# Nanobody swaps against a Flavobacteriia DUF1801 protein

A phenylalanine sits amid histidines, leucines and glutamates on a helical face of the target, a DUF1801 domain-containing protein from Flavobacteriia. The binder is a nanobody, numbered sequentially along its chain. All structures and outcomes here are a model's predictions, with no laboratory measurement behind them.

Target: MNPVEEYIERKPPEERPLWHHLRFLILESGEGITEGIKYGLPFFMHHKKIWIYLNPIKGGVDVSFMDGVQFEGVQHLLRVDGRKRVGSYRVHSVESIVHEELELLIEAAHEFKRNKS

Starting nanobody: QVQLQESGGGLVQAGGSLRLSCAASGRTDSTHRMGWFRQAPGTEREFVAAIGVYFGRTYYADSVKGRFTISIDKAKNTVYLQMNSLKPEDTAVYYCAAEVYQGGGFEVDYWGQGTQVTVSS

Predicted complex (target, then binder):
């Protein structure tokens, strides 16, 4: 079992569907995406560079985009909380996700990597 | 719970085409992949094709690459399998499949009832 799967399986059973759903959305979004544990959290790398991580919050998960402050057209969807680079999208359940917003953010994250690297 | 309803199976001559449909209903908001498996008598169910529900990434078995095309209409929660250049060895019951979780491979959580495809020589 890979380390991200192990991390999620340690969560209470009722929380696991949200973690796996977010994990799968990110992994399915494109080519060259890998996953691992960094700083005790699930991280996703885009062609081996840190890209997105998942952070537990009370009652949910933050989907954190390493460069979210710089996303054009969609940065208003992100919580910045005084951070200079990271922007986060807060979700509480699979059923409450506004998938159109999360999909736009993930697409913006792909576009940022294509334009910046 | 997800319910899957296949349609579009039938009898077709070798070299012909057929399009299968699979309509999903119920709690489809957590479904990550949809796809098709097939089973001929006396064999194990084998993977045919899959598509990611959110980003449209496609996957094909080697035996069908270039002949079959999977697509999705997200608004209708319906997946299609366009089967071209059909061969007698494509004869099987085709099952729609849906995956809710992924741990690195396609793990089917829900199955349709199956639709028969018969390719005559």

Each variant is built on and compared with the parent sequence, the best design so far. Swaps are always in the nanobody.

## Phe55Tyr

Phe55, in CDR2, rests against the target's Leu25, Ser29, Glu103, Ile106 and Glu107. With tyrosine, predicted affinity is lower, and the model cannot place the binder reliably. The added hydroxyl may fit poorly in this partly greasy patch.

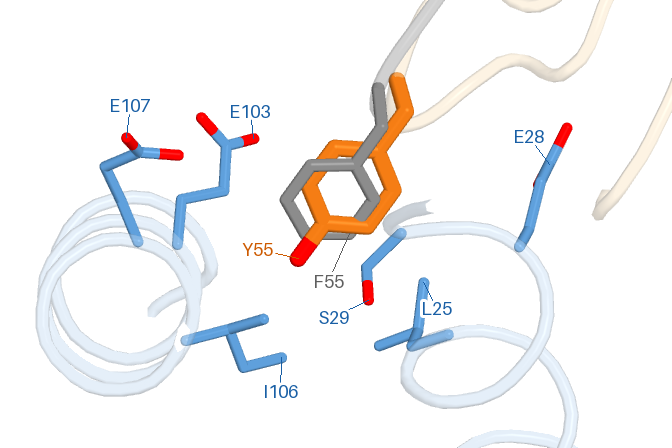
Phe55Tyr near target Leu25 and Ile106, with the old side chain gray, the new one orange and target residues blue. The close-ups each come from a single predicted structure, whose polar contacts are dashed; the description keeps to bonds found in a majority of the models.

## Arg33Lys/Tyr54Arg

Arg33, in CDR1, forms a salt bridge with target Glu28, while Tyr54 in CDR2 covers target His21, Leu25, His99 and Glu103. The modelled interaction gets weaker. No dependable pose emerges. Lysine keeps the charge at 33, so the loss could reflect its shorter reach or the missing ring at 54.

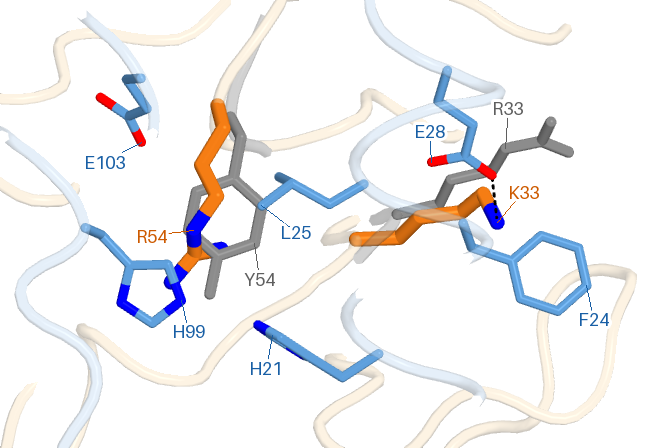
Arg33Lys/Tyr54Arg with target His21, Leu25, Glu28 and His99.

## Arg33Phe/Tyr59Leu

Both old residues engage target Glu28, Arg33 by charge and CDR2's Tyr59 by a hydrogen bond. The pair of swaps is predicted to diminish binding, and the docking becomes uncertain. Two hydrophobic side chains plausibly leave the carboxylate short of polar partners.

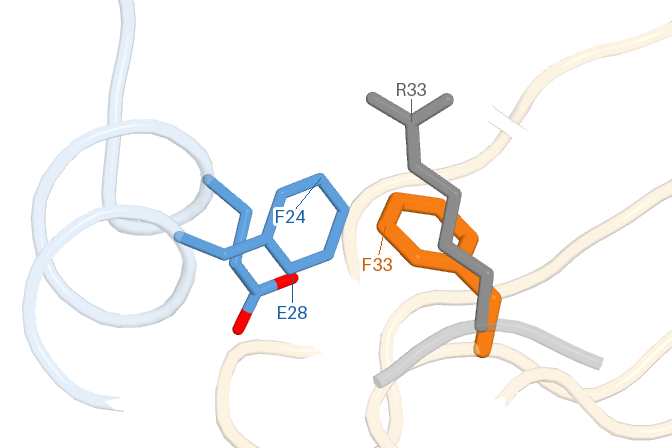
Arg33Phe with target Phe24 and Glu28.

## Arg33Ser/Phe55Pro

This variant replaces Arg33, the partner of target Glu28, and the ring lying on target Leu25 and Ile106. It is predicted to bind more weakly, with no settled pose. Both replacements are smaller, and proline also restricts the backbone, so either could be responsible.

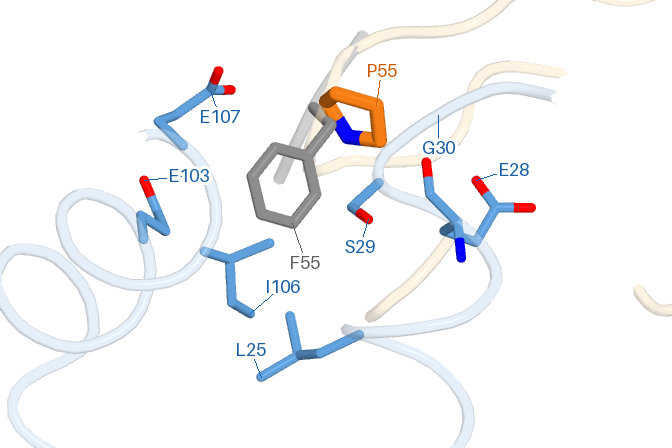
Phe55Pro near target Leu25 and Ile106, with the variant laid onto the parent's pose.

## Tyr59Arg

Tyr59's hydrogen bond to target Glu28 is changed on its own. Predicted affinity is about the same. Arg59 finds no lasting partner, and the binder's Arg57 now leans on target Gly30 instead of bonding to its backbone. The tyrosine's bond appears dispensable, and the parent sequence stays.

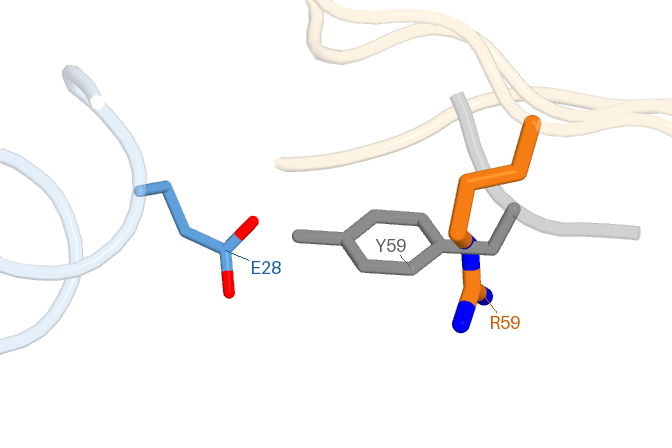
Tyr59Arg beside target Glu28.

## His32Thr/Tyr59Arg

His32, in CDR1, hydrogen-bonds to target His21 and lies against it, Phe24 and Leu25; Tyr59 bonds to target Glu28. Swapping both is predicted to be harmless, though no gain. Thr32 touches only target Phe24, and Arg59 again has no steady contact, suggesting that the histidine's hydrogen bond adds little.

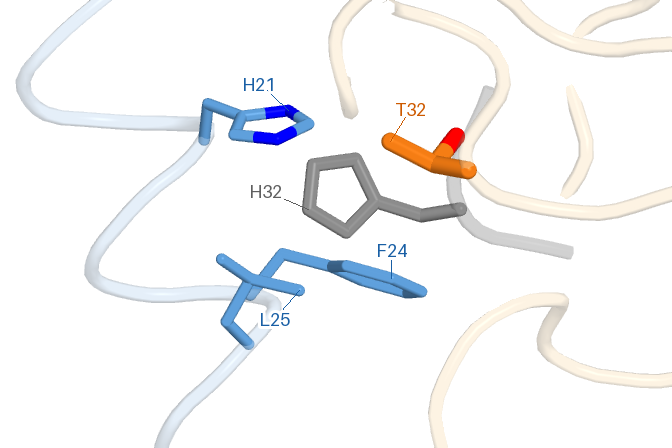
His32Thr with target His21, Phe24 and Leu25.

## Arg33Trp/Gly52Arg

Arg33 pairs with target Glu28, which Gly52 in CDR2 only grazes. Predicted affinity is lower, and the binder's placement is unreliable. Lost charge at 33 or crowding where the glycine sat might explain it.

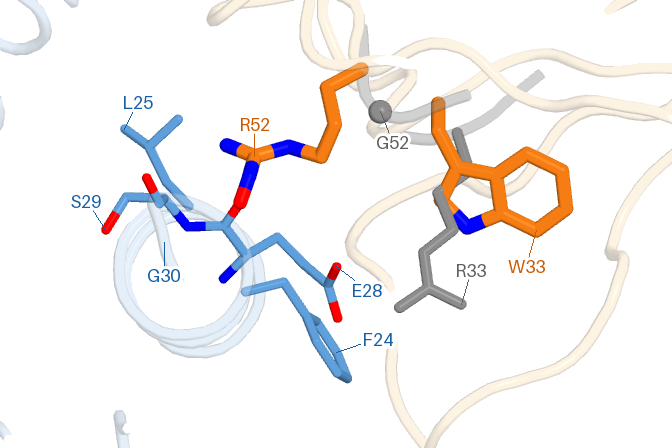
Arg33Trp/Gly52Arg with target Phe24, Leu25 and Glu28.

## His32Leu/Gln102Gly

His32 sits on target His21, Phe24 and Leu25, whereas Gln102 in CDR3 has no consistent contact. The modelled interaction gets much stronger, and this variant becomes the parent sequence.

Leu32 covers the same three residues without the hydrogen bond, and Gly102 brushes target His20. New hydrogen bonds join the binder's Asp29 backbone to target His99, its Ser30 to the target Val94 backbone, and its Val100 backbone to target His21. Meanwhile Arg33 loses its salt bridge and Tyr54 leaves target His21. Leucine probably suits the hydrophobic patch, and glycine may let CDR3 settle, but their contributions cannot be separated.

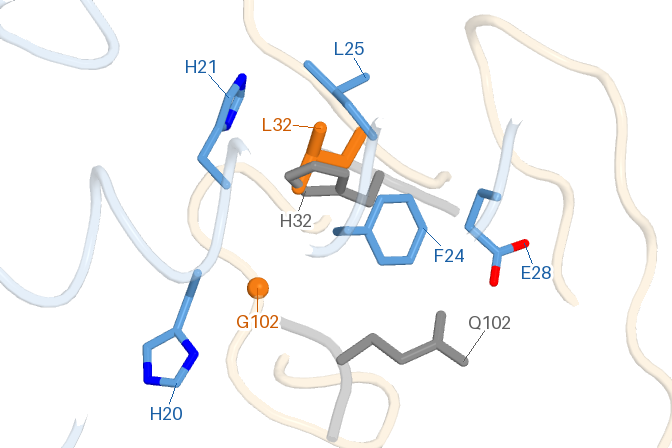
His32Leu/Gln102Gly with target His20, His21, Phe24 and Leu25.

## Phe55Ile

Phe55 now contacts target Leu25, Ser29, Ile106 and Glu107. Isoleucine is predicted to diminish binding sharply, leaving no trustworthy pose. Hydrophobicity alone seems insufficient, perhaps because a short, branched side chain cannot span the patch.

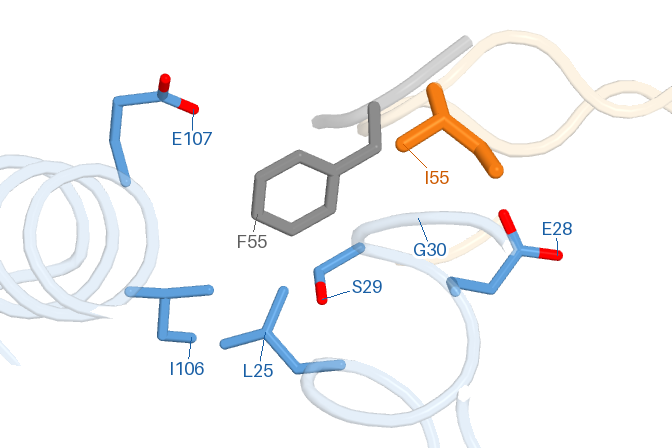
Phe55Ile with target Leu25, Ser29, Ile106 and Glu107.

## Arg27Asn/Phe55Leu

Arg27, in CDR1, just reaches target Glu95, and Phe55 occupies the patch around target Leu25 and Ile106. This variant is predicted to bind far more weakly. The pose is again uncertain. Given the isoleucine result, the lost ring is the likelier cause, although Asn27 may contribute.

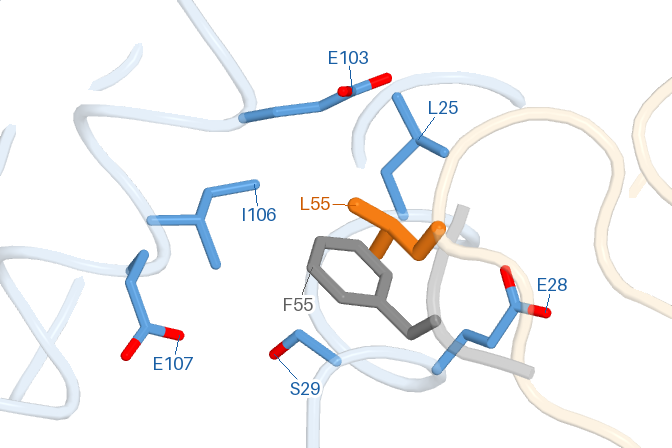
Phe55Leu with target Leu25, Ser29, Ile106 and Glu107.

## Leu32His/Val100Leu

Leu32 lies across target His21, Phe24 and Leu25, and Val100 in CDR3 bonds to that histidine through its backbone. Predicted affinity is much lower, with no reliable docking. This fits a preference for leucine over histidine at 32, but Leu100 could also disturb the loop.

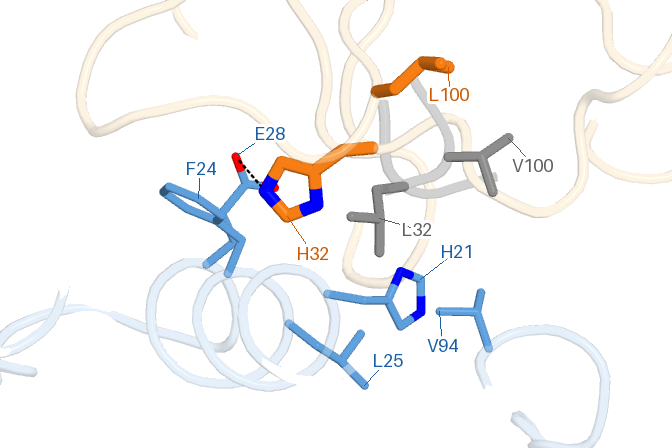
Leu32His/Val100Leu with target His21, Phe24, Leu25 and Val94.

## Gly102Ile/Gly103Trp

These two CDR3 glycines make only glancing contact with target His20. Enlarging both is predicted to be harmful. Ile102 reaches target Phe24, but Trp103 finds no stable partner, and the hydrogen bonds from the binder's Ser30 and Val100 disappear. The combined bulk may shift the loop.

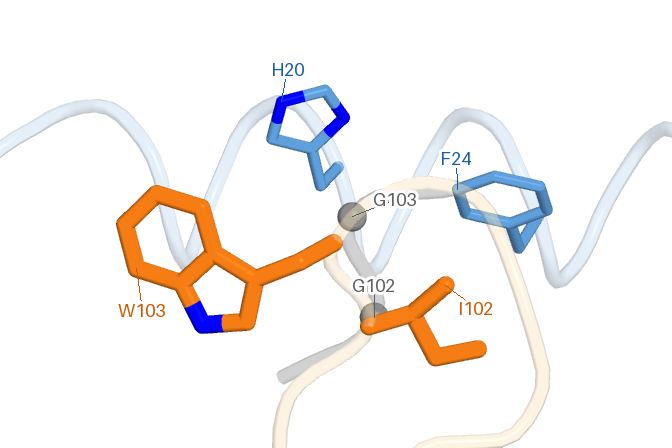
Gly102Ile/Gly103Trp with target His20 and Phe24.

## Ser30Leu/Val100Ile

Ser30, in CDR1, bonds to the backbone of target Val94, and Val100's backbone to target His21. The modelled interaction hardly changes, so the parent sequence is kept. Leu30 rests on target Val94 and Glu95, Ile100 retains the backbone bond, and the binder's Arg27 gains one to the target Glu95 backbone. The new contacts seem to offset the lost serine bond.

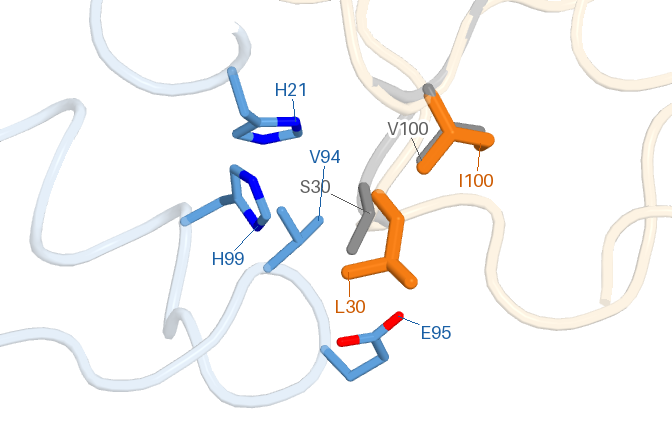
Ser30Leu/Val100Ile with target His21, Val94, Glu95 and His99.

## Phe55Lys/Tyr101Trp

Phe55 sits on the target's Leu25 and Ile106 patch, while CDR3's Tyr101 touches target Pro17 and Val94 and hydrogen-bonds to Glu95. The variant is predicted to bind more weakly.

Lys55 keeps target Ser29 and forms a salt bridge with Glu107, giving up the hydrophobic contacts. The binder's Tyr54 moves from target His99 toward Ser29 and Glu107. Trp101 contacts the same residues as the tyrosine did but lacks its hydrogen bond. Either swap could carry the cost.

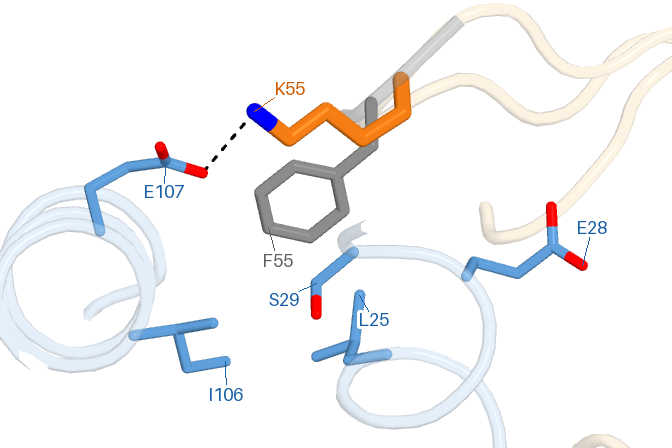
Phe55Lys with target Leu25, Ser29, Ile106 and Glu107.

## Phe55Lys/Gly103Tyr

The same swap of the ring on target Leu25 and Ile106 now accompanies one at Gly103, which skims target His20. Predicted affinity stays level, and the parent sequence is retained.

Lys55 and Tyr54 behave as before, and Tyr103 lies against target His20. The salt bridge may largely compensate for the ring, which would implicate Trp101 in the previous variant. Alternatively, Tyr103 may mask a loss.

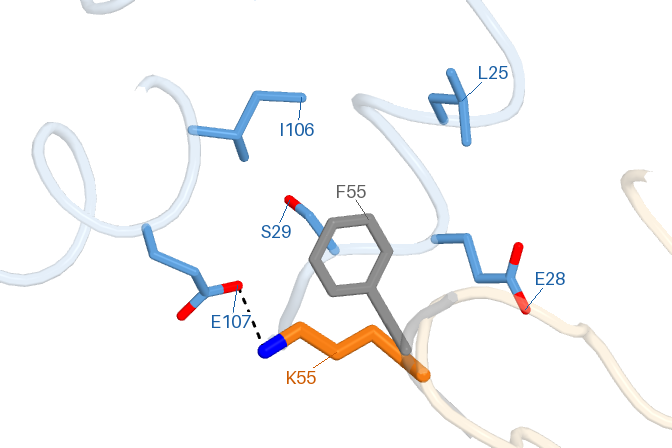
Phe55Lys with target Leu25, Glu28, Ile106 and Glu107.

## Arg33Phe/Gly103Leu

In this parent sequence Arg33 leans on target Phe24, and Gly103 is at the edge of target His20. The modelled interaction gets far weaker, and no convincing pose remains. Every variant replacing Arg33 has fared poorly, which hints that it matters even without its salt bridge, though it is never changed alone.

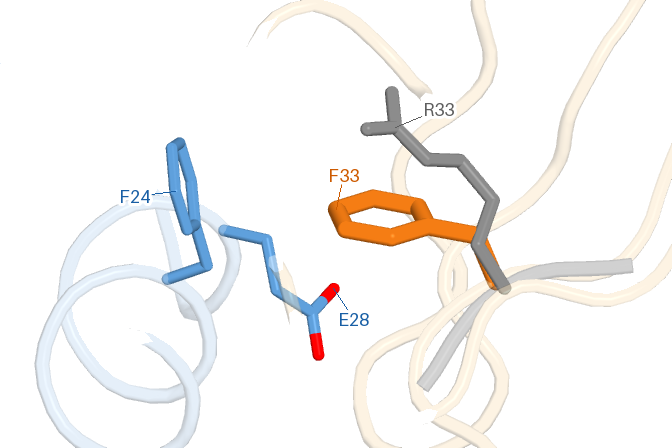
Arg33Phe with target Phe24 and Glu28.

## Glu99Asp/Gly103Arg

The binder's Glu99 and Gly103, both in CDR3, lightly touch target Phe24 and His20 respectively. Together the swaps are predicted to boost binding, and both enter the parent sequence.

Arg103 lies against target His20, while Asp99 has no steady contact. The binder's Ser30 loses its hydrogen bond, and Tyr101 lets go of target Val94 and Glu95. A positive side chain may suit this glutamate-rich face, but the contacts do not clearly explain the gain.

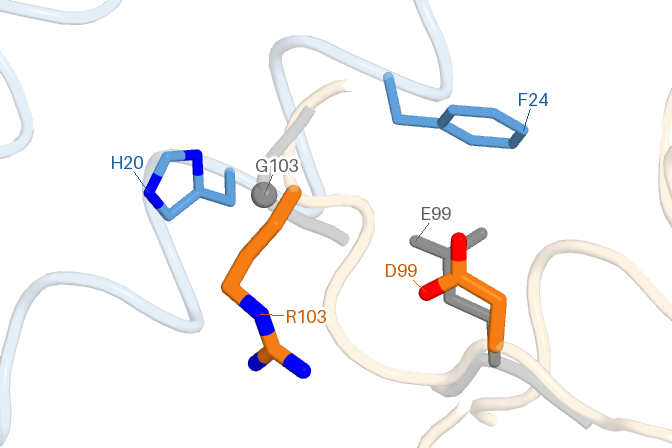
Glu99Asp/Gly103Arg with target His20 and Phe24.

## Tyr101Thr

Tyr101 now rests on target Pro17 and shares a backbone-to-backbone hydrogen bond with target His21. Threonine is predicted to be helpful and is carried forward.

Thr101 only brushes target His20 and His21, but the binder's Arg103 gains a salt bridge with target Glu9, and Tyr59 settles against target Glu28. Removing the ring probably lets neighboring residues reach better positions.

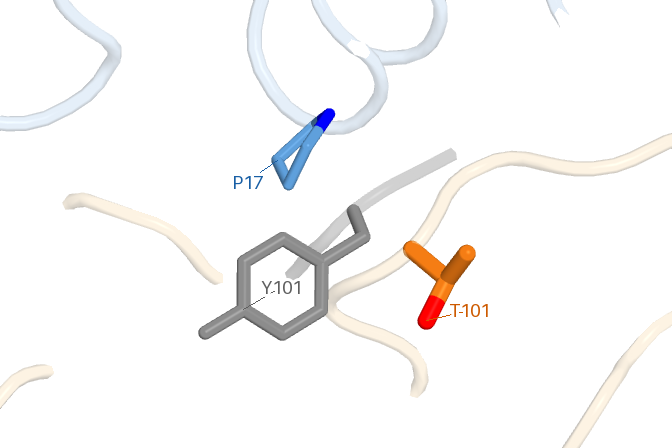
Tyr101Thr beside target Pro17.

## What this target wants

The best design carries His32Leu/Glu99Asp/Tyr101Thr/Gln102Gly/Gly103Arg. It is predicted to bind far more tightly than the starting nanobody, with a confidently modelled interface.

Final nanobody: QVQLQESGGGLVQAGGSLRLSCAASGRTDSTLRMGWFRQAPGTEREFVAAIGVYFGRTYYADSVKGRFTISIDKAKNTVYLQMNSLKPEDTAVYYCAADVTGRGGFEVDYWGQGTQVTVSS

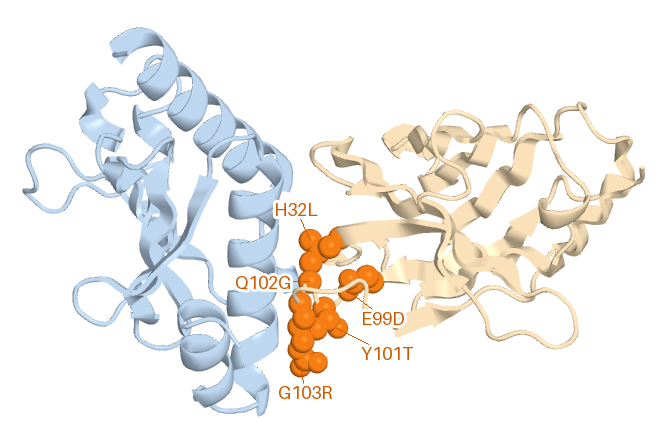
The final complex, with the target pale blue, the binder pale orange and the changed side chains as orange spheres.

The predictions favor hydrophobic cover for the target's His21, Phe24, Leu25 and Ile106. In the binder, leucine at 32 and the rings of Tyr54 and Phe55 supply it, with Arg33 alongside target Phe24. Position 55 has the clearest evidence: tyrosine and isoleucine each lower predicted affinity alone, and lysine breaks even only in one pairing.

Around this core, the predictions favor polar and positive partners for the target's glutamates. The binder's Arg103 pairs with target Glu9 and lies on His20, framework Lys74 pairs with target Glu103, and Arg57 and Tyr59 meet target Glu28. Position 59 also tolerates arginine.

In CDR3, the predictions favor small residues at 101 and 102 ahead of the long arginine at 103, although only Thr101 is tested alone. They argue against aliphatic residues or proline at 55, replacing Arg33, and adding bulk at 102 and 103 together.